Student: The target is a NUDIX hydrolase from Variovorax: MSISDDTWPFSDAPNVACFTVRSIMNEAAPILLVFHDEDDGAWQMLPGGGADASEAMIVGLKQLVQLDETLVELANLPLGWFARREDKNSPWISRPRAEFPAD

The starting antibody Fv, numbered sequentially along its heavy (HC) and light (LC) chains, is: VH: QVQLVQSGAEVKKPGSSVKVSCKASGGYGVVLSISWVRQAPGQGLEYLGYIGFVIDTVRYNQKFKGRVTITADKSTSTAYMELSSLRSEDTAVYYCARGTGGKSPRSGLAYWGQGTMVTVSS VL: DVVMTQSPLSLPVTLGQPASISCRSSQSLQDSDGNTYLYWFQQRPGQSPRRLIYKASNRASGVPDRFSGSGSGTDFTLKISRVEAEDVGVYYCMQSLDYPLTFGQGTKLEIK

Tutor: All the structures and binding effects here come from computation rather than measurement.

Student: True or false: the HC V30I mutant would outperform the starting design in binding the target.

Tutor: True, it is predicted to, and it becomes the running best. Isoleucine keeps valine's backbone hydrogen bond to target Q44 and its packing against L46 and A51, while trading A56 for A53. Nearby, HC L32 replaces HC V31 against target F19, and HC F53 reaches target A53. The extra carbon probably fills this largely nonpolar patch better.

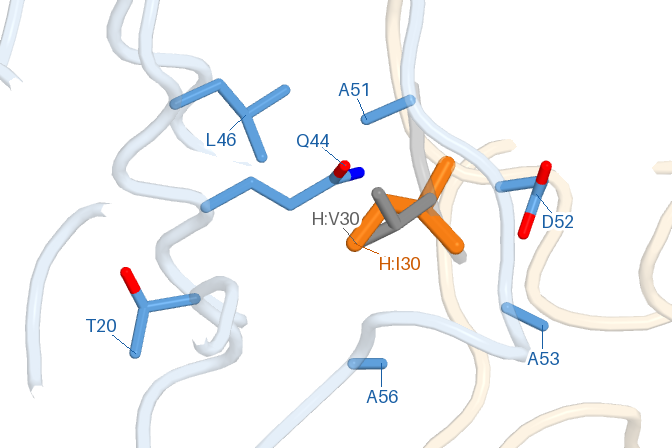
HC V30I beside target Q44, L46, A51 and A53, with the old side chain gray, the new one orange and target residues blue. In every panel, a dashed line is a polar contact in that particular model; a bond that most other predictions lack is treated as absent in the text.

Student: Does HC G29S + T100S improve binding?

Tutor: No, predicted binding is far worse. HC S29 adds contact with target F35 and a hydrogen bond to R97. However, HC S100 gives up threonine's contacts with target D37, E38 and D39, bonding only to R97, and HC G102 and G108 lose backbone bonds too. A looser hold on that acidic loop may be responsible.

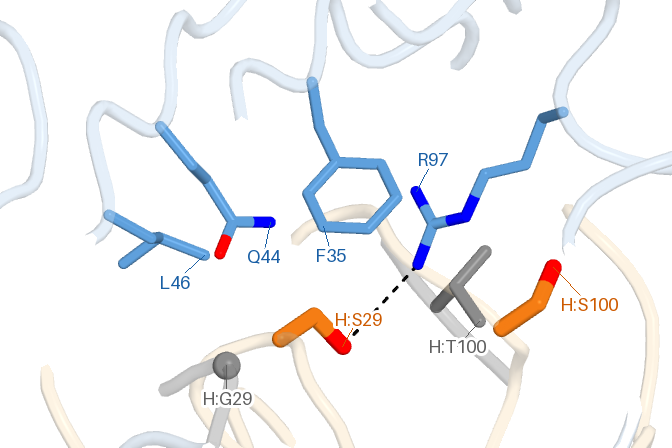
HC G29S + T100S near target F35 and R97, with the old binder laid onto the new pose.

Student: Summarise the binding consequence of HC Y28G + K103Y.

Tutor: Enhanced binding is predicted, making this the running best. HC G28 surrenders tyrosine's packing around target G49 and F100. HC Y103 keeps lysine's contacts with target F19, D40 and A42, and also rests against A17 and hydrogen bonds to its backbone. The ring may suit that surface, though either mutation could supply the gain.

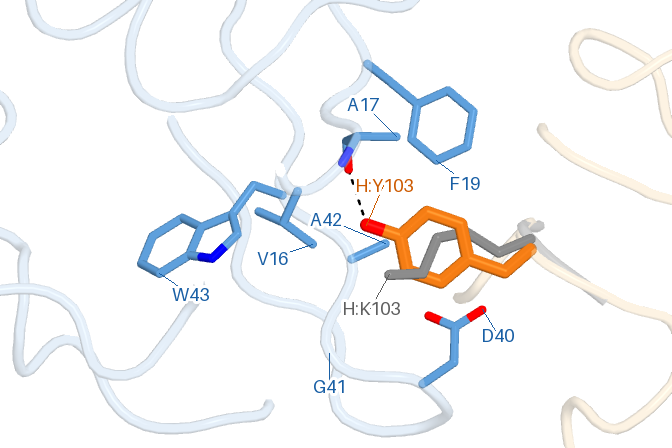
HC K103Y among target A17, F19, D40 and A42.

Student: Is HC F53L + I55F + T100S likely to strengthen binding?

Tutor: No, it is expected to weaken it. HC L53 only grazes target A53, where phenylalanine packs, and HC F55 keeps target I58 but loses F19. HC S100 retains the hydrogen bonds to target D37 and D39, so poorer nonpolar packing is a plausible cause.

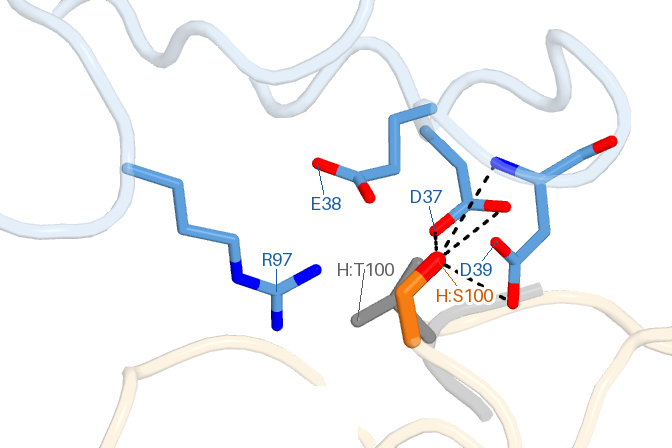
HC T100S beside target D37, E38, D39 and R97.

Student: True or false: HC G29S alone would outperform the running best.

Tutor: False, the two are predicted to be about level, so glycine stays. Serine turns glancing contacts into packing against target F35 and a hydrogen bond to R97. The contacts don't explain why this brings no gain.

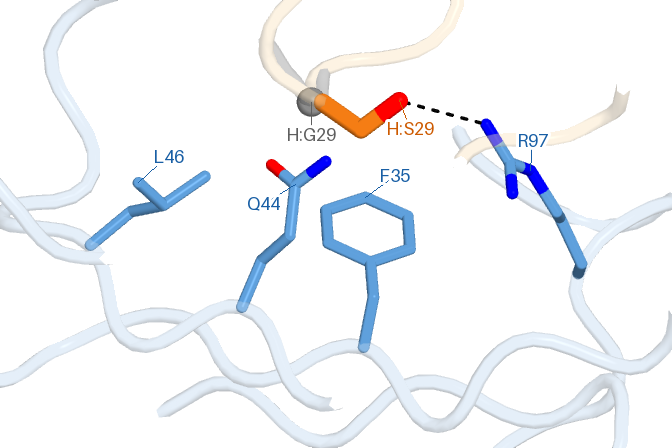
HC G29S near target F35, Q44, L46 and R97.

Student: Does HC I55F + V58I + T100S improve binding?

Tutor: No, modelled binding gets worse. HC F55 again loses target F19, and HC V54 slips off target A53 and A56. HC position 58 has no stable contact with either side chain, while HC S100 still bonds to the acidic loop. Disturbed packing by CDR-H2, the second heavy-chain binding loop, is again a suspect.

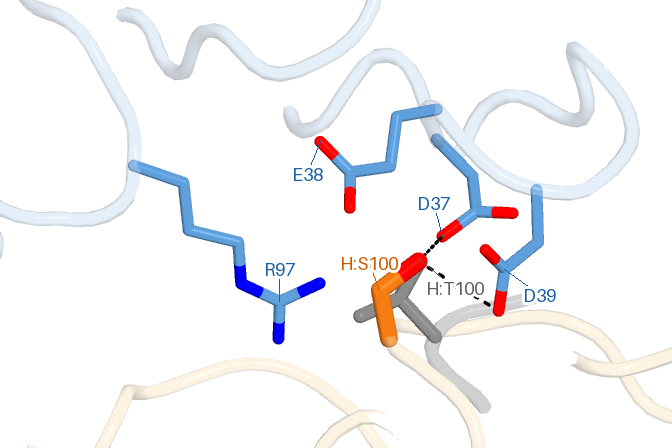
HC T100S with target D37, E38, D39 and R97.

Student: Summarise the binding consequence of HC G29S + HC T100S + LC L101P.

Tutor: Predicted binding is enhanced, and all three enter the running best. HC S29 engages target F35 and R97. HC S100 drops threonine's side-chain bonds to target D37 and D39, but lies against E38 and makes backbone bonds to D39 and R97. LC position 101 makes no lasting contact before or after, so any effect of proline is presumably indirect. The same two serines fare badly in the earlier background, suggesting that their value depends on the residues around them.

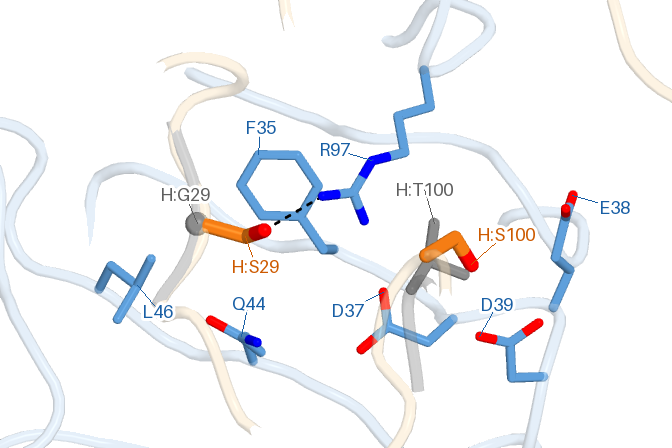
HC G29S + T100S among target F35, E38, D39 and R97.

Student: Is HC I55W + G108K likely to strengthen binding?

Tutor: No, weaker binding is expected. HC W55 touches target F19 as well as I58, but HC V54 loses target A53 and A56, perhaps displaced by the bulky ring. HC G108 sits at the edge of target D39, yet lysine there finds no steady partner.

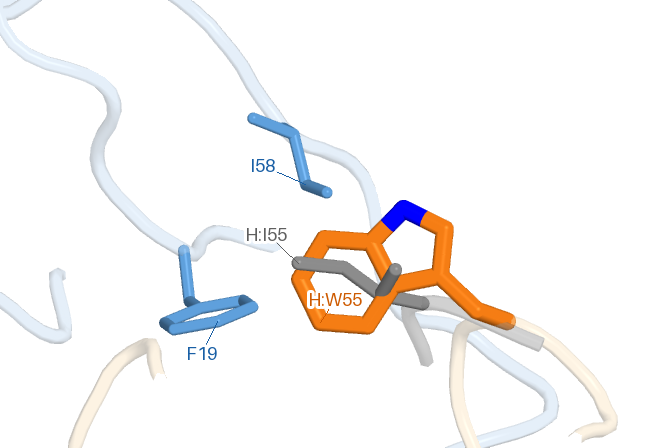
HC I55W beside target F19 and I58.

Student: True or false: HC S29Y + HC I30L + LC Y54F would outperform the running best.

Tutor: False, it is predicted to underperform. HC Y29 packs against target F35 and R97 but lacks serine's hydrogen bond. HC L30 exchanges packing on target A53 for Q44, and LC F54 still meets target E38. The missing bond or leucine's different branching could matter, but their effects can't be separated.

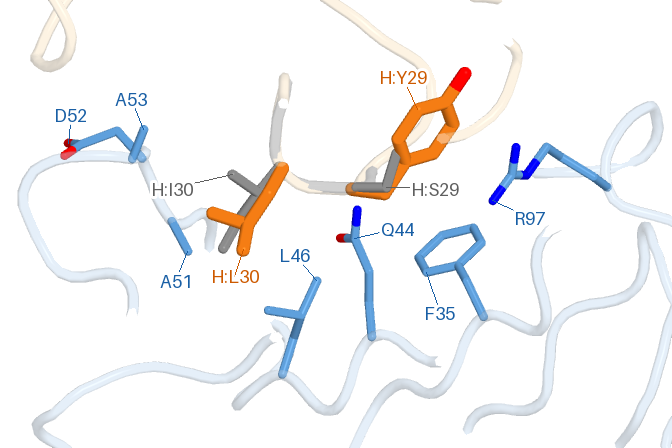
HC S29Y + I30L among target F35, Q44, L46, A53 and R97.

Student: Does HC I55R improve binding?

Tutor: No, it makes computed binding worse. Arginine still contacts target I58, but HC V54 loses target A53, and bonds to the acidic loop rearrange. A long, charged side chain probably fits this nonpolar spot less well than isoleucine.

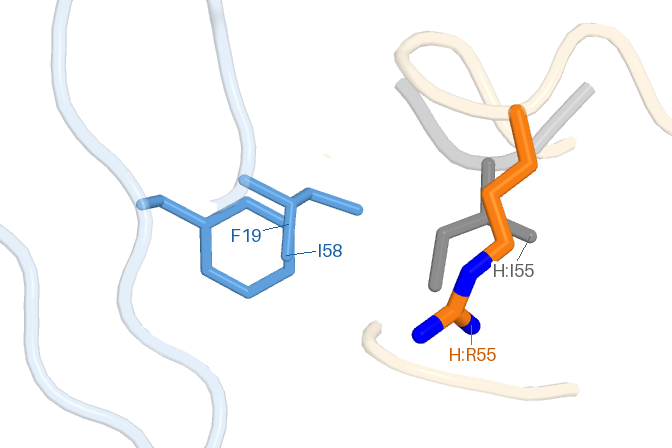
HC I55R next to target F19 and I58.

Student: Summarise the binding consequence of HC I30H + G99K.

Tutor: Greatly reduced binding is predicted. The mutant can't be placed reliably on the target, so its contacts are unknown. In the running best, HC I30 nestles against target L46 and A51, while HC G99 just brushes target D39. A polar ring in the first site or a long side chain in the second might disrupt the fit.

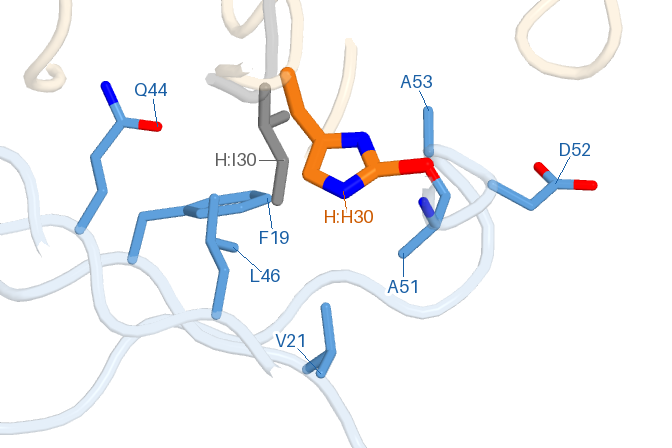
HC I30H with target Q44, L46, A51 and A53.

Student: Is HC I55Y + S100T + Y103S likely to strengthen binding?

Tutor: No, the prediction is that it weakens it. HC T100 regains hydrogen bonds to target D37 and D39, but HC S103 loses tyrosine's packing on target F19, D40 and A42. HC Y55 keeps target I58 while HC V54 loses target A53 and A56. The lost packing seems to outweigh the added bonds.

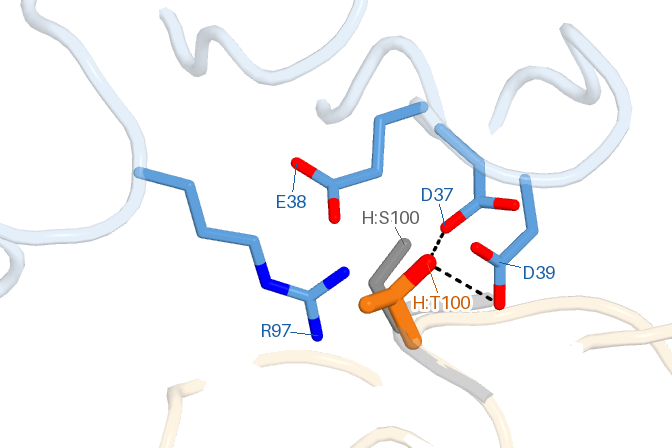
HC S100T beside target D37, E38, D39 and R97.

Student: True or false: HC L32G + G101R would outperform the running best.

Tutor: False, it is predicted to fall far short. HC R101 gains a salt bridge to target D40 but loses glycine's backbone bond to D39, and HC G32 scarcely reaches target F19, where leucine packs. Removing that nonpolar support, or replacing a flexible loop glycine, may cost more than the charge pair returns.

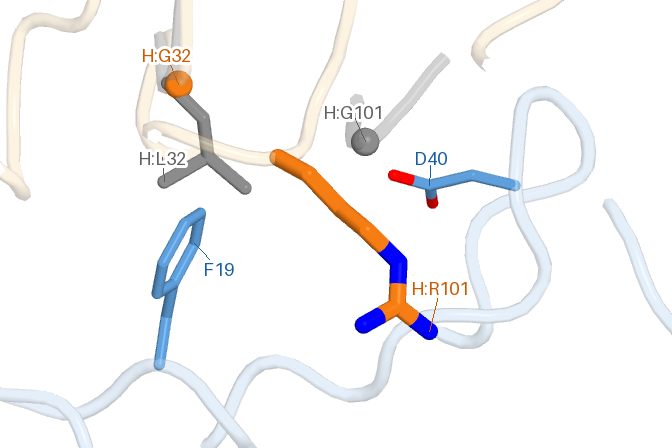
HC L32G + G101R near target F19 and D40, with the old binder laid onto the new pose.

Student: Does HC R98Q + HC S100K + LC Y54H improve binding?

Tutor: No, predicted binding is worse. HC Q98 removes a positive charge near target R97, HC K100 adds a salt bridge to target E38, and LC H54 adds a hydrogen bond to it. These look favorable, although HC G101 and LC K55 each lose a bond to the acidic loop. The contacts don't clearly explain the decline.

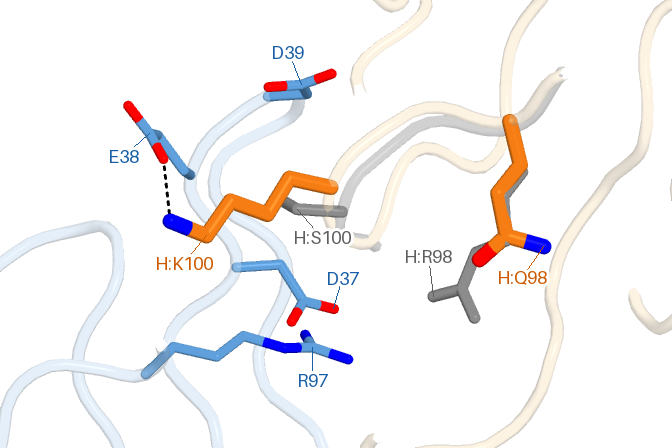
HC R98Q + S100K with target D37, E38, D39 and R97.

Student: Summarise the binding consequence of HC G28Y + I55V.

Tutor: Modelled binding is sharply reduced. HC Y28 packs against target L33, F35, G48, G49 and F100, far more than glycine does, while HC V55 touches target F19 instead of I58. The ring may strain its loop, or valine may be too short; more contact need not mean a better fit.

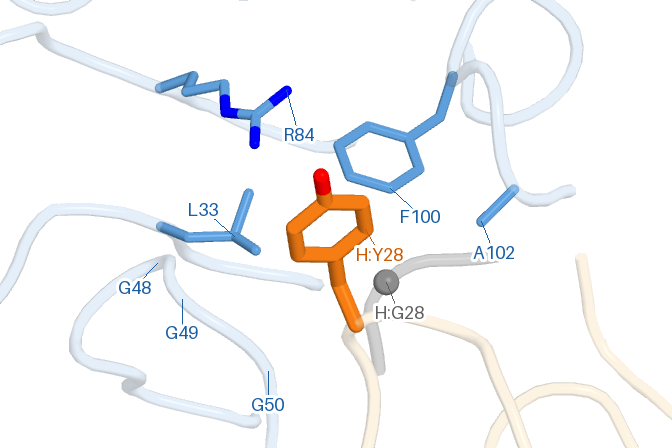
HC G28Y among target L33, G48, G49 and F100.

Student: Is HC S104P likely to strengthen binding?

Tutor: No, it is predicted to be neutral and isn't kept. Serine only skims target D40, and proline has no stable contact. HC Y103 loses target D40 while HC S100 and G101 gain bonds to target D37, so the shifts may cancel.

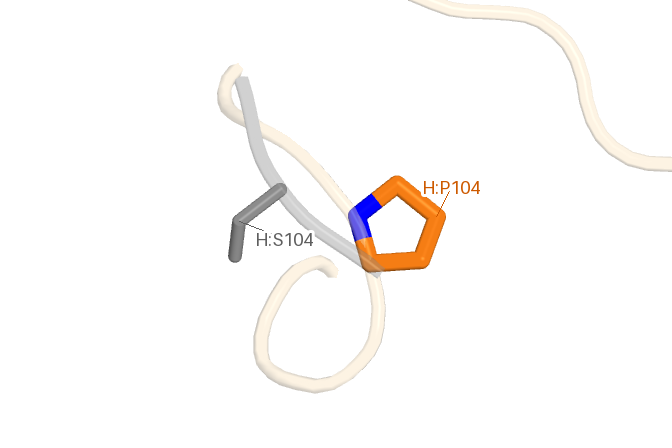
HC S104P with the old binder laid onto the new pose and no target residue close enough to draw.

Student: True or false: HC I30V + F53M + V54I would outperform the running best.

Tutor: False, it is expected to underperform badly. HC V30 loses target D52, HC M53 hardly reaches target A53, and HC I54 loses that alanine too. These conservative mutations all loosen contact with one small stretch of the target, which may explain the large drop.

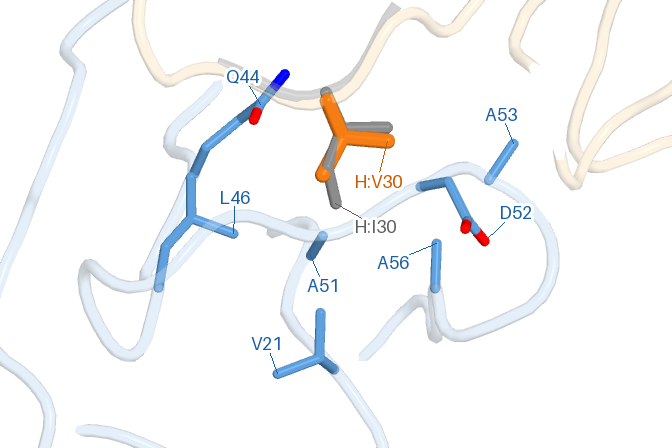
HC I30V beside target L46, A51, D52 and A53.

Student: Does HC S107N improve binding?

Tutor: No, the predicted effect is roughly neutral, and the running best stands. Serine rests against target D39, whereas asparagine makes only marginal contact, suggesting that this interaction contributes little.

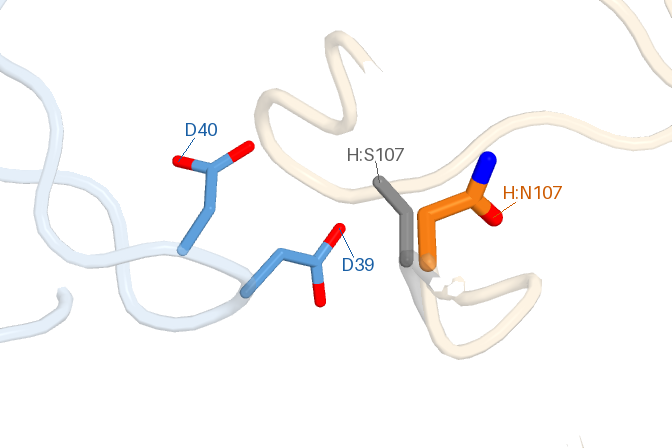
HC S107N near target D39 and D40.

Student: Which design is best overall?

Tutor: The one carrying HC Y28G + G29S + V30I + T100S + K103Y and LC L101P. It is predicted to bind far better than the start, with a confidently modelled interface. Its sequence is: VH: QVQLVQSGAEVKKPGSSVKVSCKASGGGSIVLSISWVRQAPGQGLEYLGYIGFVIDTVRYNQKFKGRVTITADKSTSTAYMELSSLRSEDTAVYYCARGSGGYSPRSGLAYWGQGTMVTVSS VL: DVVMTQSPLSLPVTLGQPASISCRSSQSLQDSDGNTYLYWFQQRPGQSPRRLIYKASNRASGVPDRFSGSGSGTDFTLKISRVEAEDVGVYYCMQSLDYPPTFGQGTKLEIK

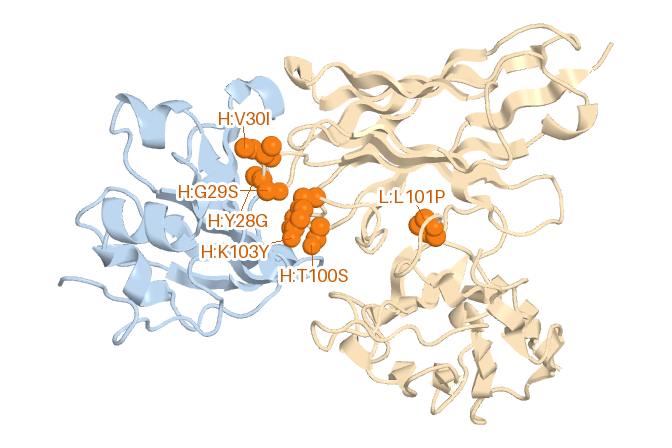
The final complex, with the target pale blue, the binder pale orange and side chains that differ from the start as orange spheres.

Student: What does this target want from a binder?

Tutor: The predictions favor closely fitted nonpolar side chains across target F19, L46, A51, A53, A56 and I58. Isoleucine at HC 30 and HC 55 has the most direct support, beating valine and arginine respectively in single mutants. HC L32, F53 and V54 complete that surface, and HC Y103 spans target F19, D40 and A42, though the evidence for these comes from combined mutations.

At the target's acidic loop, D37 to D40, they favor small residues offering backbone hydrogen bonds, HC S100 and G101, flanked by positive LC R51 and K55 and aromatic LC Y54. Near target F35 and R97, they favor small HC G28 and S29. The two serines improve the design only in the mutant that also carries LC P101.

They disfavor charge or bulk at HC 55, stripping the side chains from HC 32 or 103, and loosening the packing around target A53. Extra positive charge is no shortcut either: every mutant adding lysine or arginine to CDR-H3, the loop facing the acidic stretch, is predicted to bind worse, although each carries other mutations too.